# Side-chain swaps in a minibinder against a bacterial WYL domain-containing protein

The target was a bacterial WYL domain-containing protein.

Target sequence: MSTLNPAEVTLRPLSIVYSPANPTRRVATIDFEIIGEITHIETIARGTGVRIQSYLTQTFGNGRWRKLKGVAPVRLADGTICEAEIHWYEANGIGRRMFKIKRTNL

Starting binder sequence: DPADFNVEIRERKTDDGGIEVTARVTAKEPLTAEEVEDFVDIAVHDVAQRNNLAELDVRTRLSPDGKTLEITIN

All structures were computer models of the binder with its target, and all outcomes were predicted from them rather than measured.

## The binder's helix and neighbouring loops

With p.Ile42Val and p.His45Leu, the first mutant's predicted engagement with the target remained steady. On the binder's helix, the shorter Val42 kept target Tyr55 and Met98 but no longer reached Ile52, Leu56 or Thr59, while binder Leu45 exchanged target Phe60 for Ile16. This largely nonpolar surface seemed to accept different hydrophobic shapes. The starting design remained the current lead.

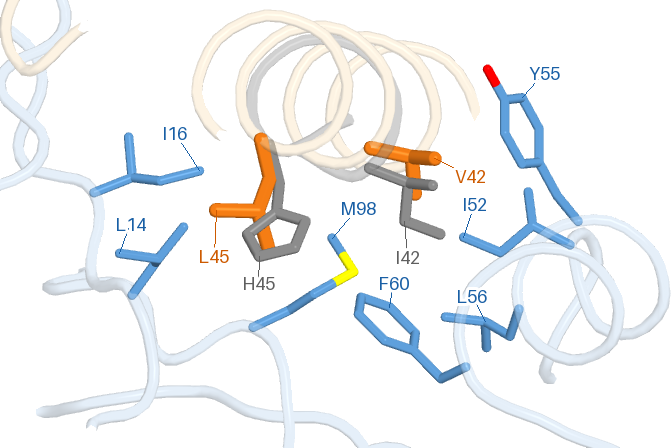
The p.His45Leu and p.Ile42Val swaps, with old side chains in gray, new ones in orange, and target residues including Leu14, Tyr55 and Met98 in blue. Here and below, any dashes link polar atoms that lie close in one sampled model; the description keeps to bonds found in a majority of the models.

Against the current lead, p.Glu29Asp and p.Glu55Arg were predicted to leave binding about unchanged, and neither loop swap was kept. Binder Asp29 lost the backbone hydrogen bond to target Arg51. Binder Arg55 rested against target Val27 just as the glutamate had, suggesting that this contact was indifferent to charge.

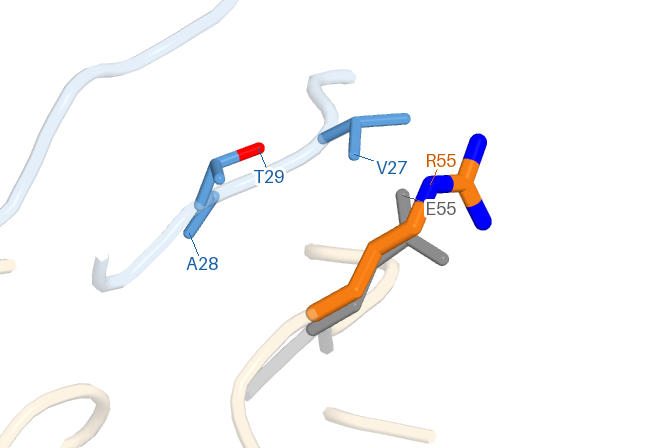
The p.Glu55Arg swap beside target Val27, Ala28 and Thr29.

The swaps p.Glu37Trp and p.Leu53Met gave a weaker predicted binder. Glu37, on the binder's helix, had formed a salt bridge with target Lys100, whereas binder Leu53 had only grazed target Ile30. Losing the charge pair was a plausible cause, but the mutant could not be placed reliably on the target.

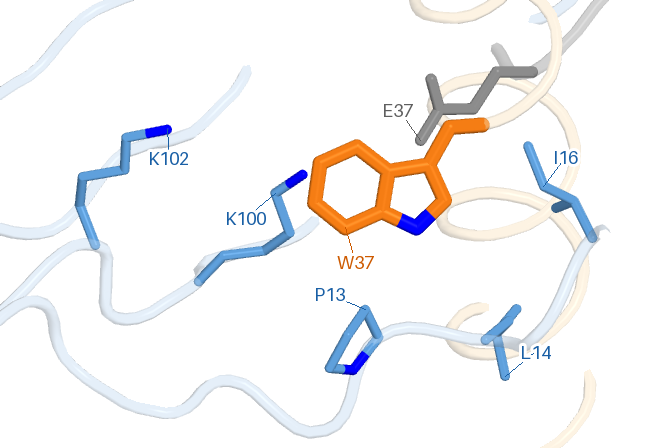
The p.Glu37Trp swap with target Leu14, Ile16, Lys100 and Lys102.

Engagement likely faded with the helix swaps p.Glu35Tyr and p.Phe39Met. Binder Glu35 had formed a salt bridge with target Arg51, which a neutral tyrosine could not reproduce, and binder Phe39 had lain against target Ile52 and Tyr55. The modelled complex was too uncertain to show what either replacement did.

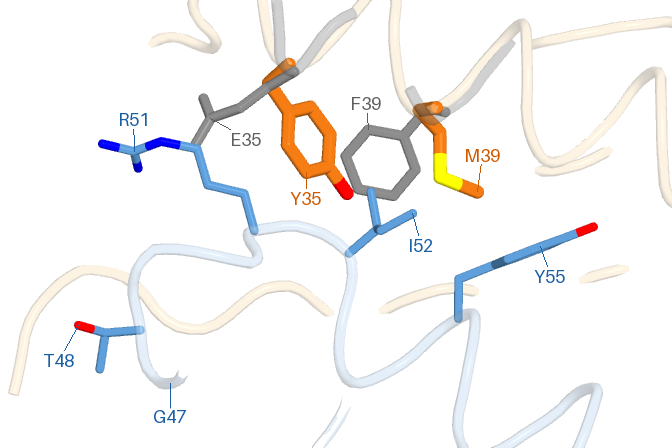
The p.Glu35Tyr and p.Phe39Met swaps with target Arg51, Ile52 and Tyr55.

Relative to the current lead, p.Phe5Ser and p.His45Trp were predicted to make a better binder. Binder Trp45 retained the histidine's contacts with target Leu14, Phe60 and Met98, added Ile16, and hydrogen-bonded to the Leu14 backbone. Binder Ser5 gave up the phenylalanine's packing against target Arg51, Ile52 and Tyr55, although binder Ile9 and Ala43 now met that tyrosine. Either the larger indole or this repacking could have helped, and the mutant became the current lead.

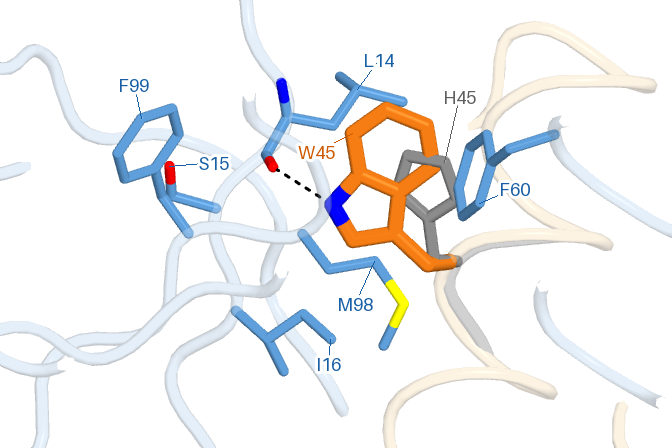
The p.His45Trp swap among target Leu14, Ile16, Phe60 and Met98.

The pair p.Asp38Ile and p.Trp45Val left an about equally good predicted binder and was not retained. Binder Ile38 traded a salt bridge to target Lys67 and a hydrogen bond to Tyr89 for packing against target Leu56 and Tyr89, while staying on Ile52. Binder Val45 reached only target Leu14 and Ile16. New hydrophobic contact at one helix position may have offset the loss at the other.

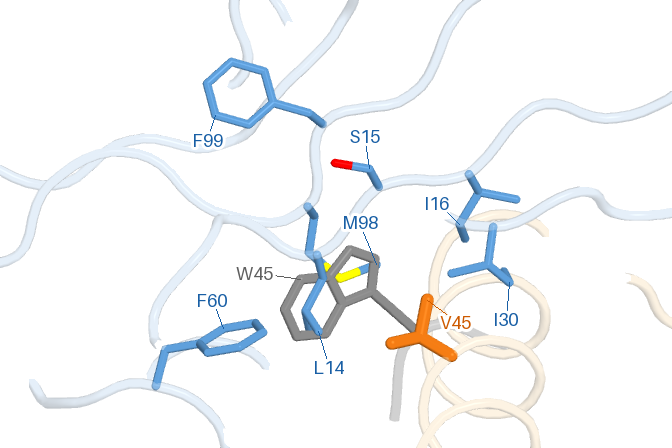
The p.Trp45Val swap with target Leu14, Ile16, Phe60 and Met98.

In the mutant carrying p.Phe39Asn and p.Val40Arg, engagement was expected to weaken. Binder Asn39 kept target Ile52 but lost Tyr55. Binder Arg40 gained a hydrogen bond to target Tyr18, yet brought its positive charge close to target Arg25. A polar group on a hydrophobic patch, charge repulsion, or both could have been responsible.

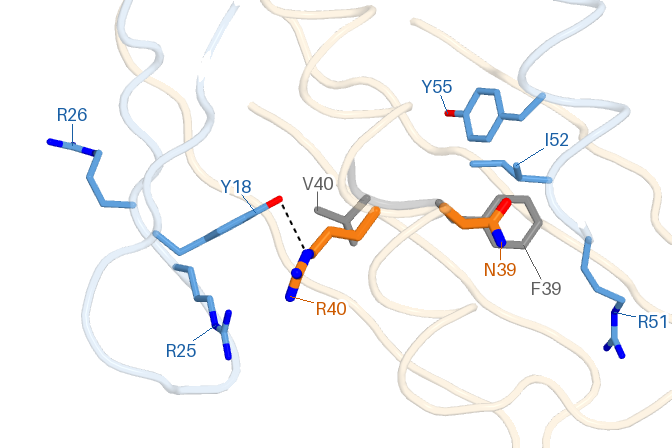
The p.Phe39Asn and p.Val40Arg swaps with target Tyr18, Arg25, Ile52 and Tyr55.

Compared with the current lead, the loop swaps p.Leu31Glu and p.Glu55Val were predicted to yield a poorer binder. Binder Glu31, like the leucine, only brushed target Arg51 and formed no salt bridge. Binder Val55 lost target Val27, and binder Ile9 came away from target Tyr55. These scattered changes offered no clear explanation.

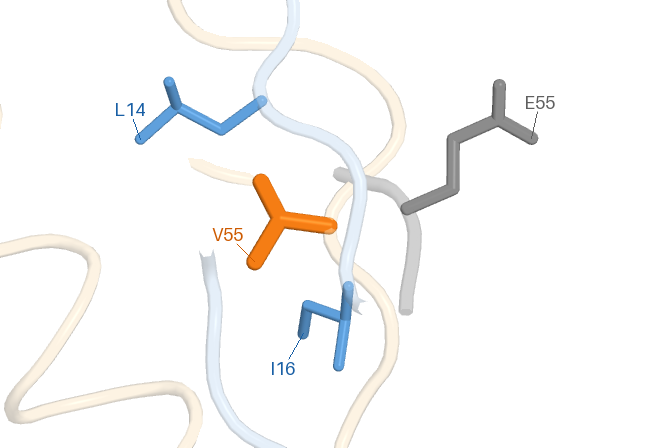
The p.Glu55Val swap with target Leu14 and Ile16, the old binder superimposed on the new pose.

## The pairing strand and the acidic side of the helix

Together, p.Phe39Ile and p.Val58Tyr produced a stronger predicted binder, which became the current lead. Binder Ile39 preserved packing with target Ile52 and Tyr55, so an aromatic ring appeared unnecessary there. On the binder's third strand, Tyr58 lay against target Arg25 and Val27, and its backbone hydrogen bond moved from target Arg26 to Arg25. The whole binder shifted, bringing its Asp4 to target Arg51 and Ser54, and neither swap could be credited alone.

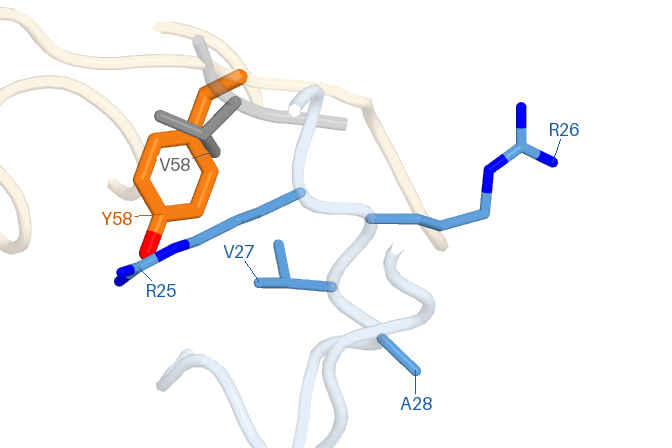
The p.Val58Tyr swap beside target Arg25, Arg26, Val27 and Ala28.

Engagement likely held steady with p.Asp4Glu and p.Asp38Gly, which were not carried forward. Binder Glu4 lost the aspartate's hold on target Arg51, Gln53 and Ser54, and binder Gly38 gave up target Lys67, Tyr89 and Lys100. New packing, including binder Ile42 against target Tyr89, may have compensated. Exposed polar contacts also often contribute little because water competes for them.

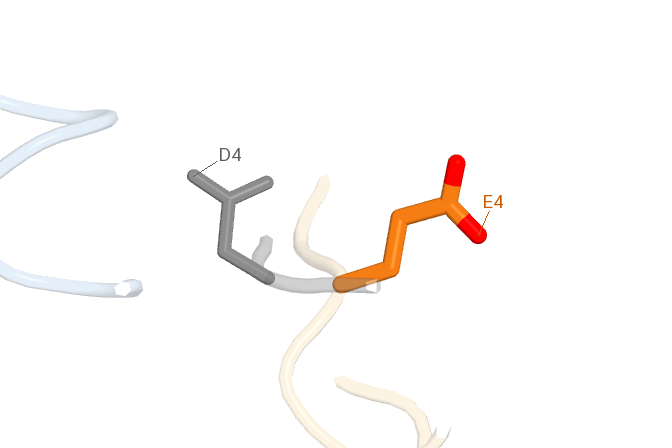
The p.Asp4Glu swap, with the old binder superimposed on the new pose and no target residue near enough to draw.

Against the current lead, p.Pro30Glu and p.Glu34His were predicted to make a far poorer binder. Binder Glu30 kept the loop's backbone hydrogen bond to target Arg51. On the helix, binder His34 lost the salt bridge to target Lys67 and merely skimmed Lys102, while binder Asp38 lost its bridge to target Lys100. Reduced negative charge facing these lysines may have mattered, as may removing a proline that stiffened the loop.

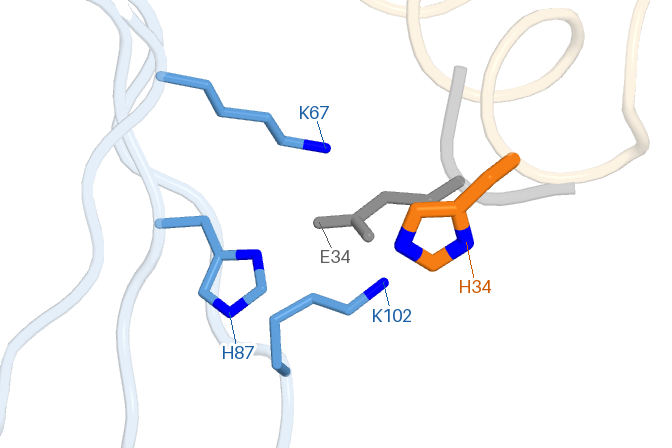
The p.Glu34His swap with target Lys67, His87 and Lys102.

## The amino-terminal loop and the surface around target Tyr55

The swaps p.Ala3Asp and p.Ala43Arg left a far stronger predicted binder, and both entered the current lead. Binder Ala43 had simply touched target Tyr55, whereas Arg43 kept that packing and hydrogen-bonded to target Tyr55 and Thr59. A long aliphatic stem with a polar tip plausibly suited these hydroxyl-bearing residues. Binder Asp3 reached target Thr48 where alanine had made no lasting contact, and binder Ser5 paired its backbone with that of target Arg51. The contributions of the two swaps were not separated.

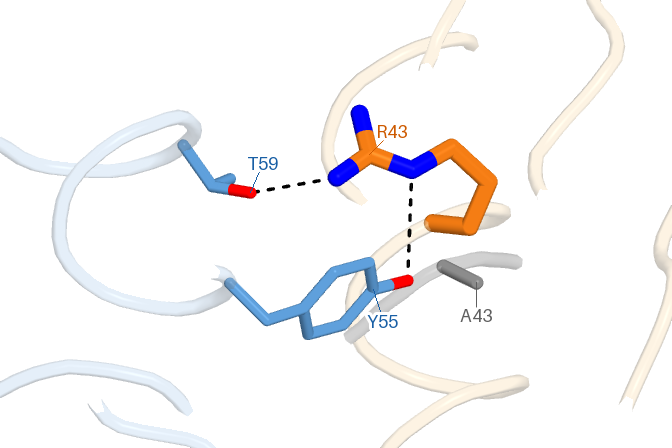
The p.Ala43Arg swap with target Tyr55 and Thr59.

With p.Asp3Leu and p.Tyr58Val, computed engagement declined. Binder Leu3 lay against target Arg51 instead of Thr48. Binder Tyr58 had by now settled on target Ile16, and valine exchanged this contact for backbone pairing with target Arg26. The binder shifted and its Asp4 lost hydrogen bonds to the backbone of target Gln53 and Ser54, so either end of the interface could have accounted for the decline.

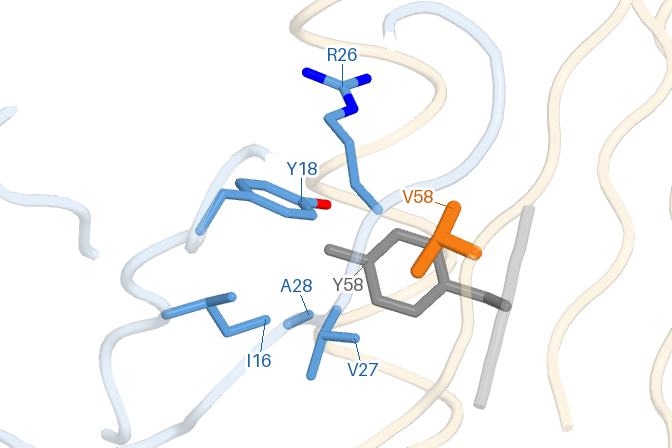
The p.Tyr58Val swap with target Ile16, Tyr18, Arg26, Val27 and Ala28.

Set against the current lead, p.Ser5Asp and p.Leu31Val were predicted to bind far more poorly. Binder Ser5 had hydrogen-bonded to the backbone of target Arg51 through both its main chain and its hydroxyl. Aspartate, whose side chain cannot normally donate such a bond, kept neither interaction, and the binder moved. Binder residue 31 stayed marginal to target Arg51, making the serine's loss the likelier cause, though not an isolated one.

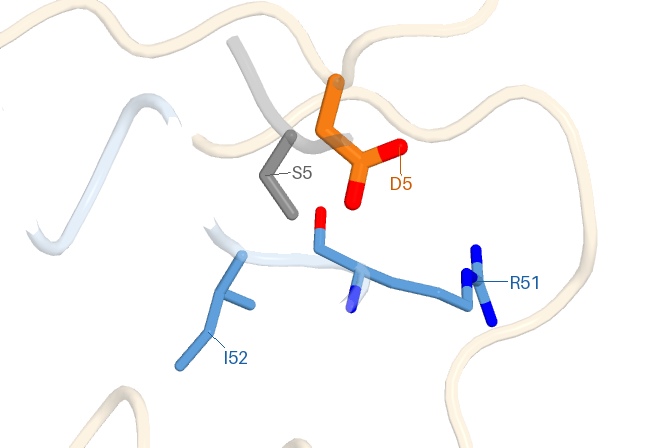
The p.Ser5Asp swap beside target Arg51 and Ile52.

## The hydrophobic centre and its rim

The helix swaps p.Glu37Ile and p.Ile42Arg gave a far weaker predicted binder. Binder Glu37 had bridged target Lys100 and Lys102, and binder Ile42 had nestled among target Tyr55, Thr59, Phe60 and Met98. No dependable arrangement emerged for the mutant, but both swaps appeared mismatched, removing a charge beside the lysines and adding one at a largely nonpolar site.

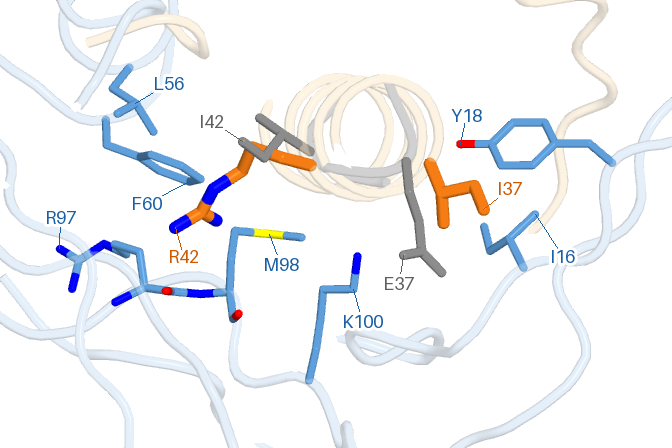
The p.Ile42Arg and p.Glu37Ile swaps, superimposed on the earlier design's pose, with target Leu56, Phe60, Met98 and Lys100.

Engagement was expected to stay level with p.Trp45Phe and p.Gln49Asn, and the current lead stood. Binder Phe45 kept target Met98 and exchanged Phe60 for target Thr10, Leu11, Arg12 and Leu14, again suggesting an accommodating site. Binder residue 49 made no persistent contact before or after.

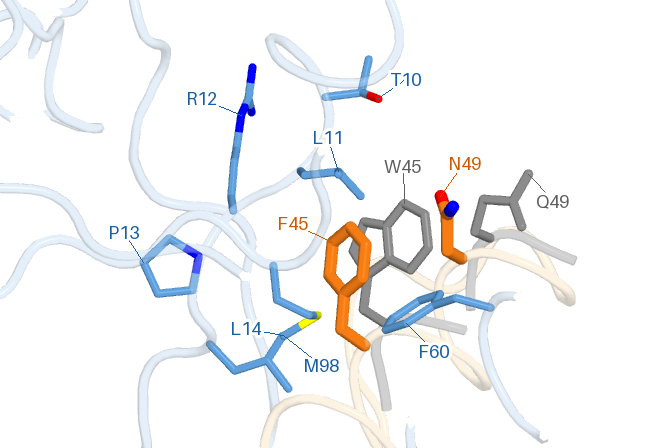
The p.Trp45Phe and p.Gln49Asn swaps with target Thr10 to Leu14, Phe60 and Met98.

Against the current lead, p.Glu34Asp and p.Val44Met were predicted to leave binding much the same, and they were not kept. Although the binder shifted, its Asp34 retained the salt bridge to target Lys102 while losing Lys67, and its Met44 scarcely reached target Ala28. An acid near the lysines perhaps mattered more than any particular pairing.

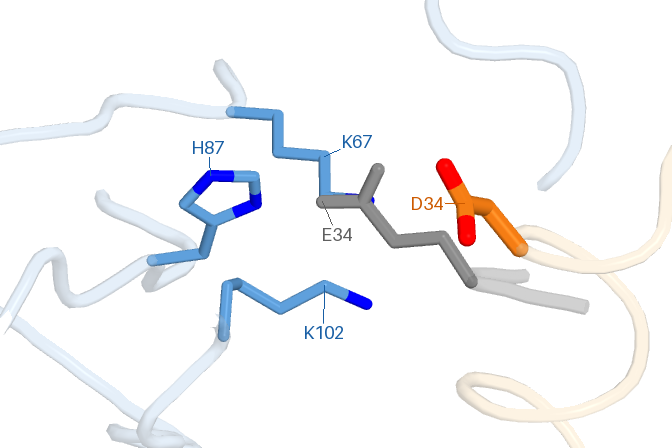
The p.Glu34Asp swap with target Lys67, His87 and Lys102.

The swaps p.Glu29Leu and p.Ile71Met left a comparably good predicted binder and were not adopted. Binder Leu29 kept the hydrogen bond to target Arg51, consistent with a contact made by the binder's backbone. On the binder's fourth strand, Met71 lost only a glancing approach to target Tyr55.

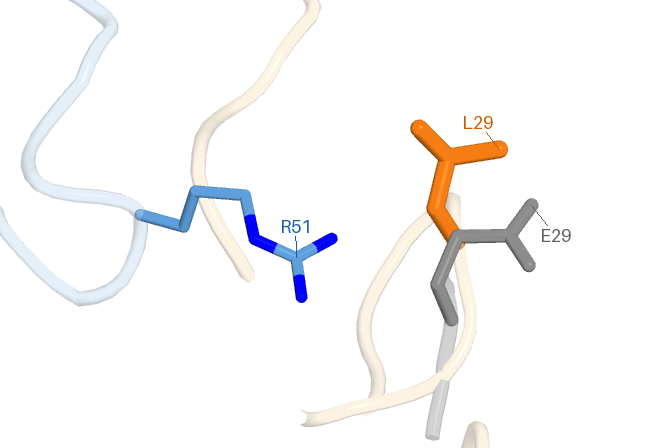
The p.Glu29Leu swap beside target Arg51.

## The interface as a whole

The best design combined p.Ala3Asp, p.Phe5Ser, p.Phe39Ile, p.Ala43Arg, p.His45Trp and p.Val58Tyr. Its interface was modelled with confidence, and it was predicted to bind far better than the starting design.

Final binder sequence: DPDDSNVEIRERKTDDGGIEVTARVTAKEPLTAEEVEDIVDIRVWDVAQRNNLAELDYRTRLSPDGKTLEITIN

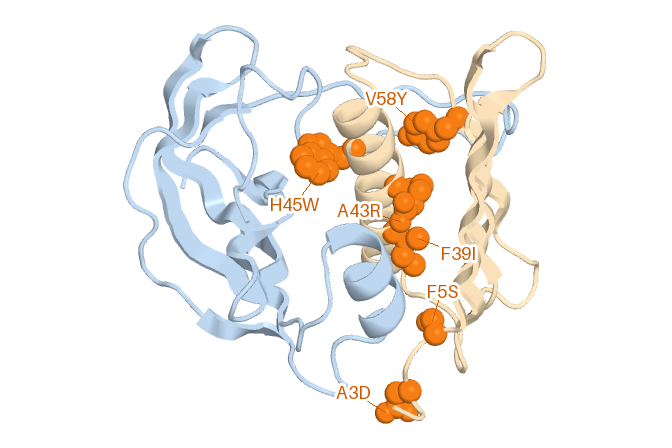
The final complex, with the target in pale blue, the binder in pale orange and side chains that differ from the start as orange spheres.

The predictions favoured a binder helix with hydrophobic residues at positions 39, 42 and 45, covering target Ile52, Tyr55, Phe60 and Met98, alongside an Arg43 that hydrogen-bonded to target Tyr55 and Thr59. Binder position 45 tolerated several sizes. Acids were favoured at binder positions 34 and 37, facing target Lys67, Lys100 and Lys102, and at 35, facing target Arg51, whereas binder Asp38 was replaceable. At the edges, the preferred binder placed Asp3 on target Thr48, Ser5 along the backbone of target Arg51, and Tyr58 on target Ile16.

The predictions argued against polar or charged residues at binder positions 39 and 42, arginine at 40 near target Arg25, aspartate at binder position 5, and removal of the acids at 34, 35 or 37. Because every mutant carried two swaps, each of these single-position preferences remained an inference.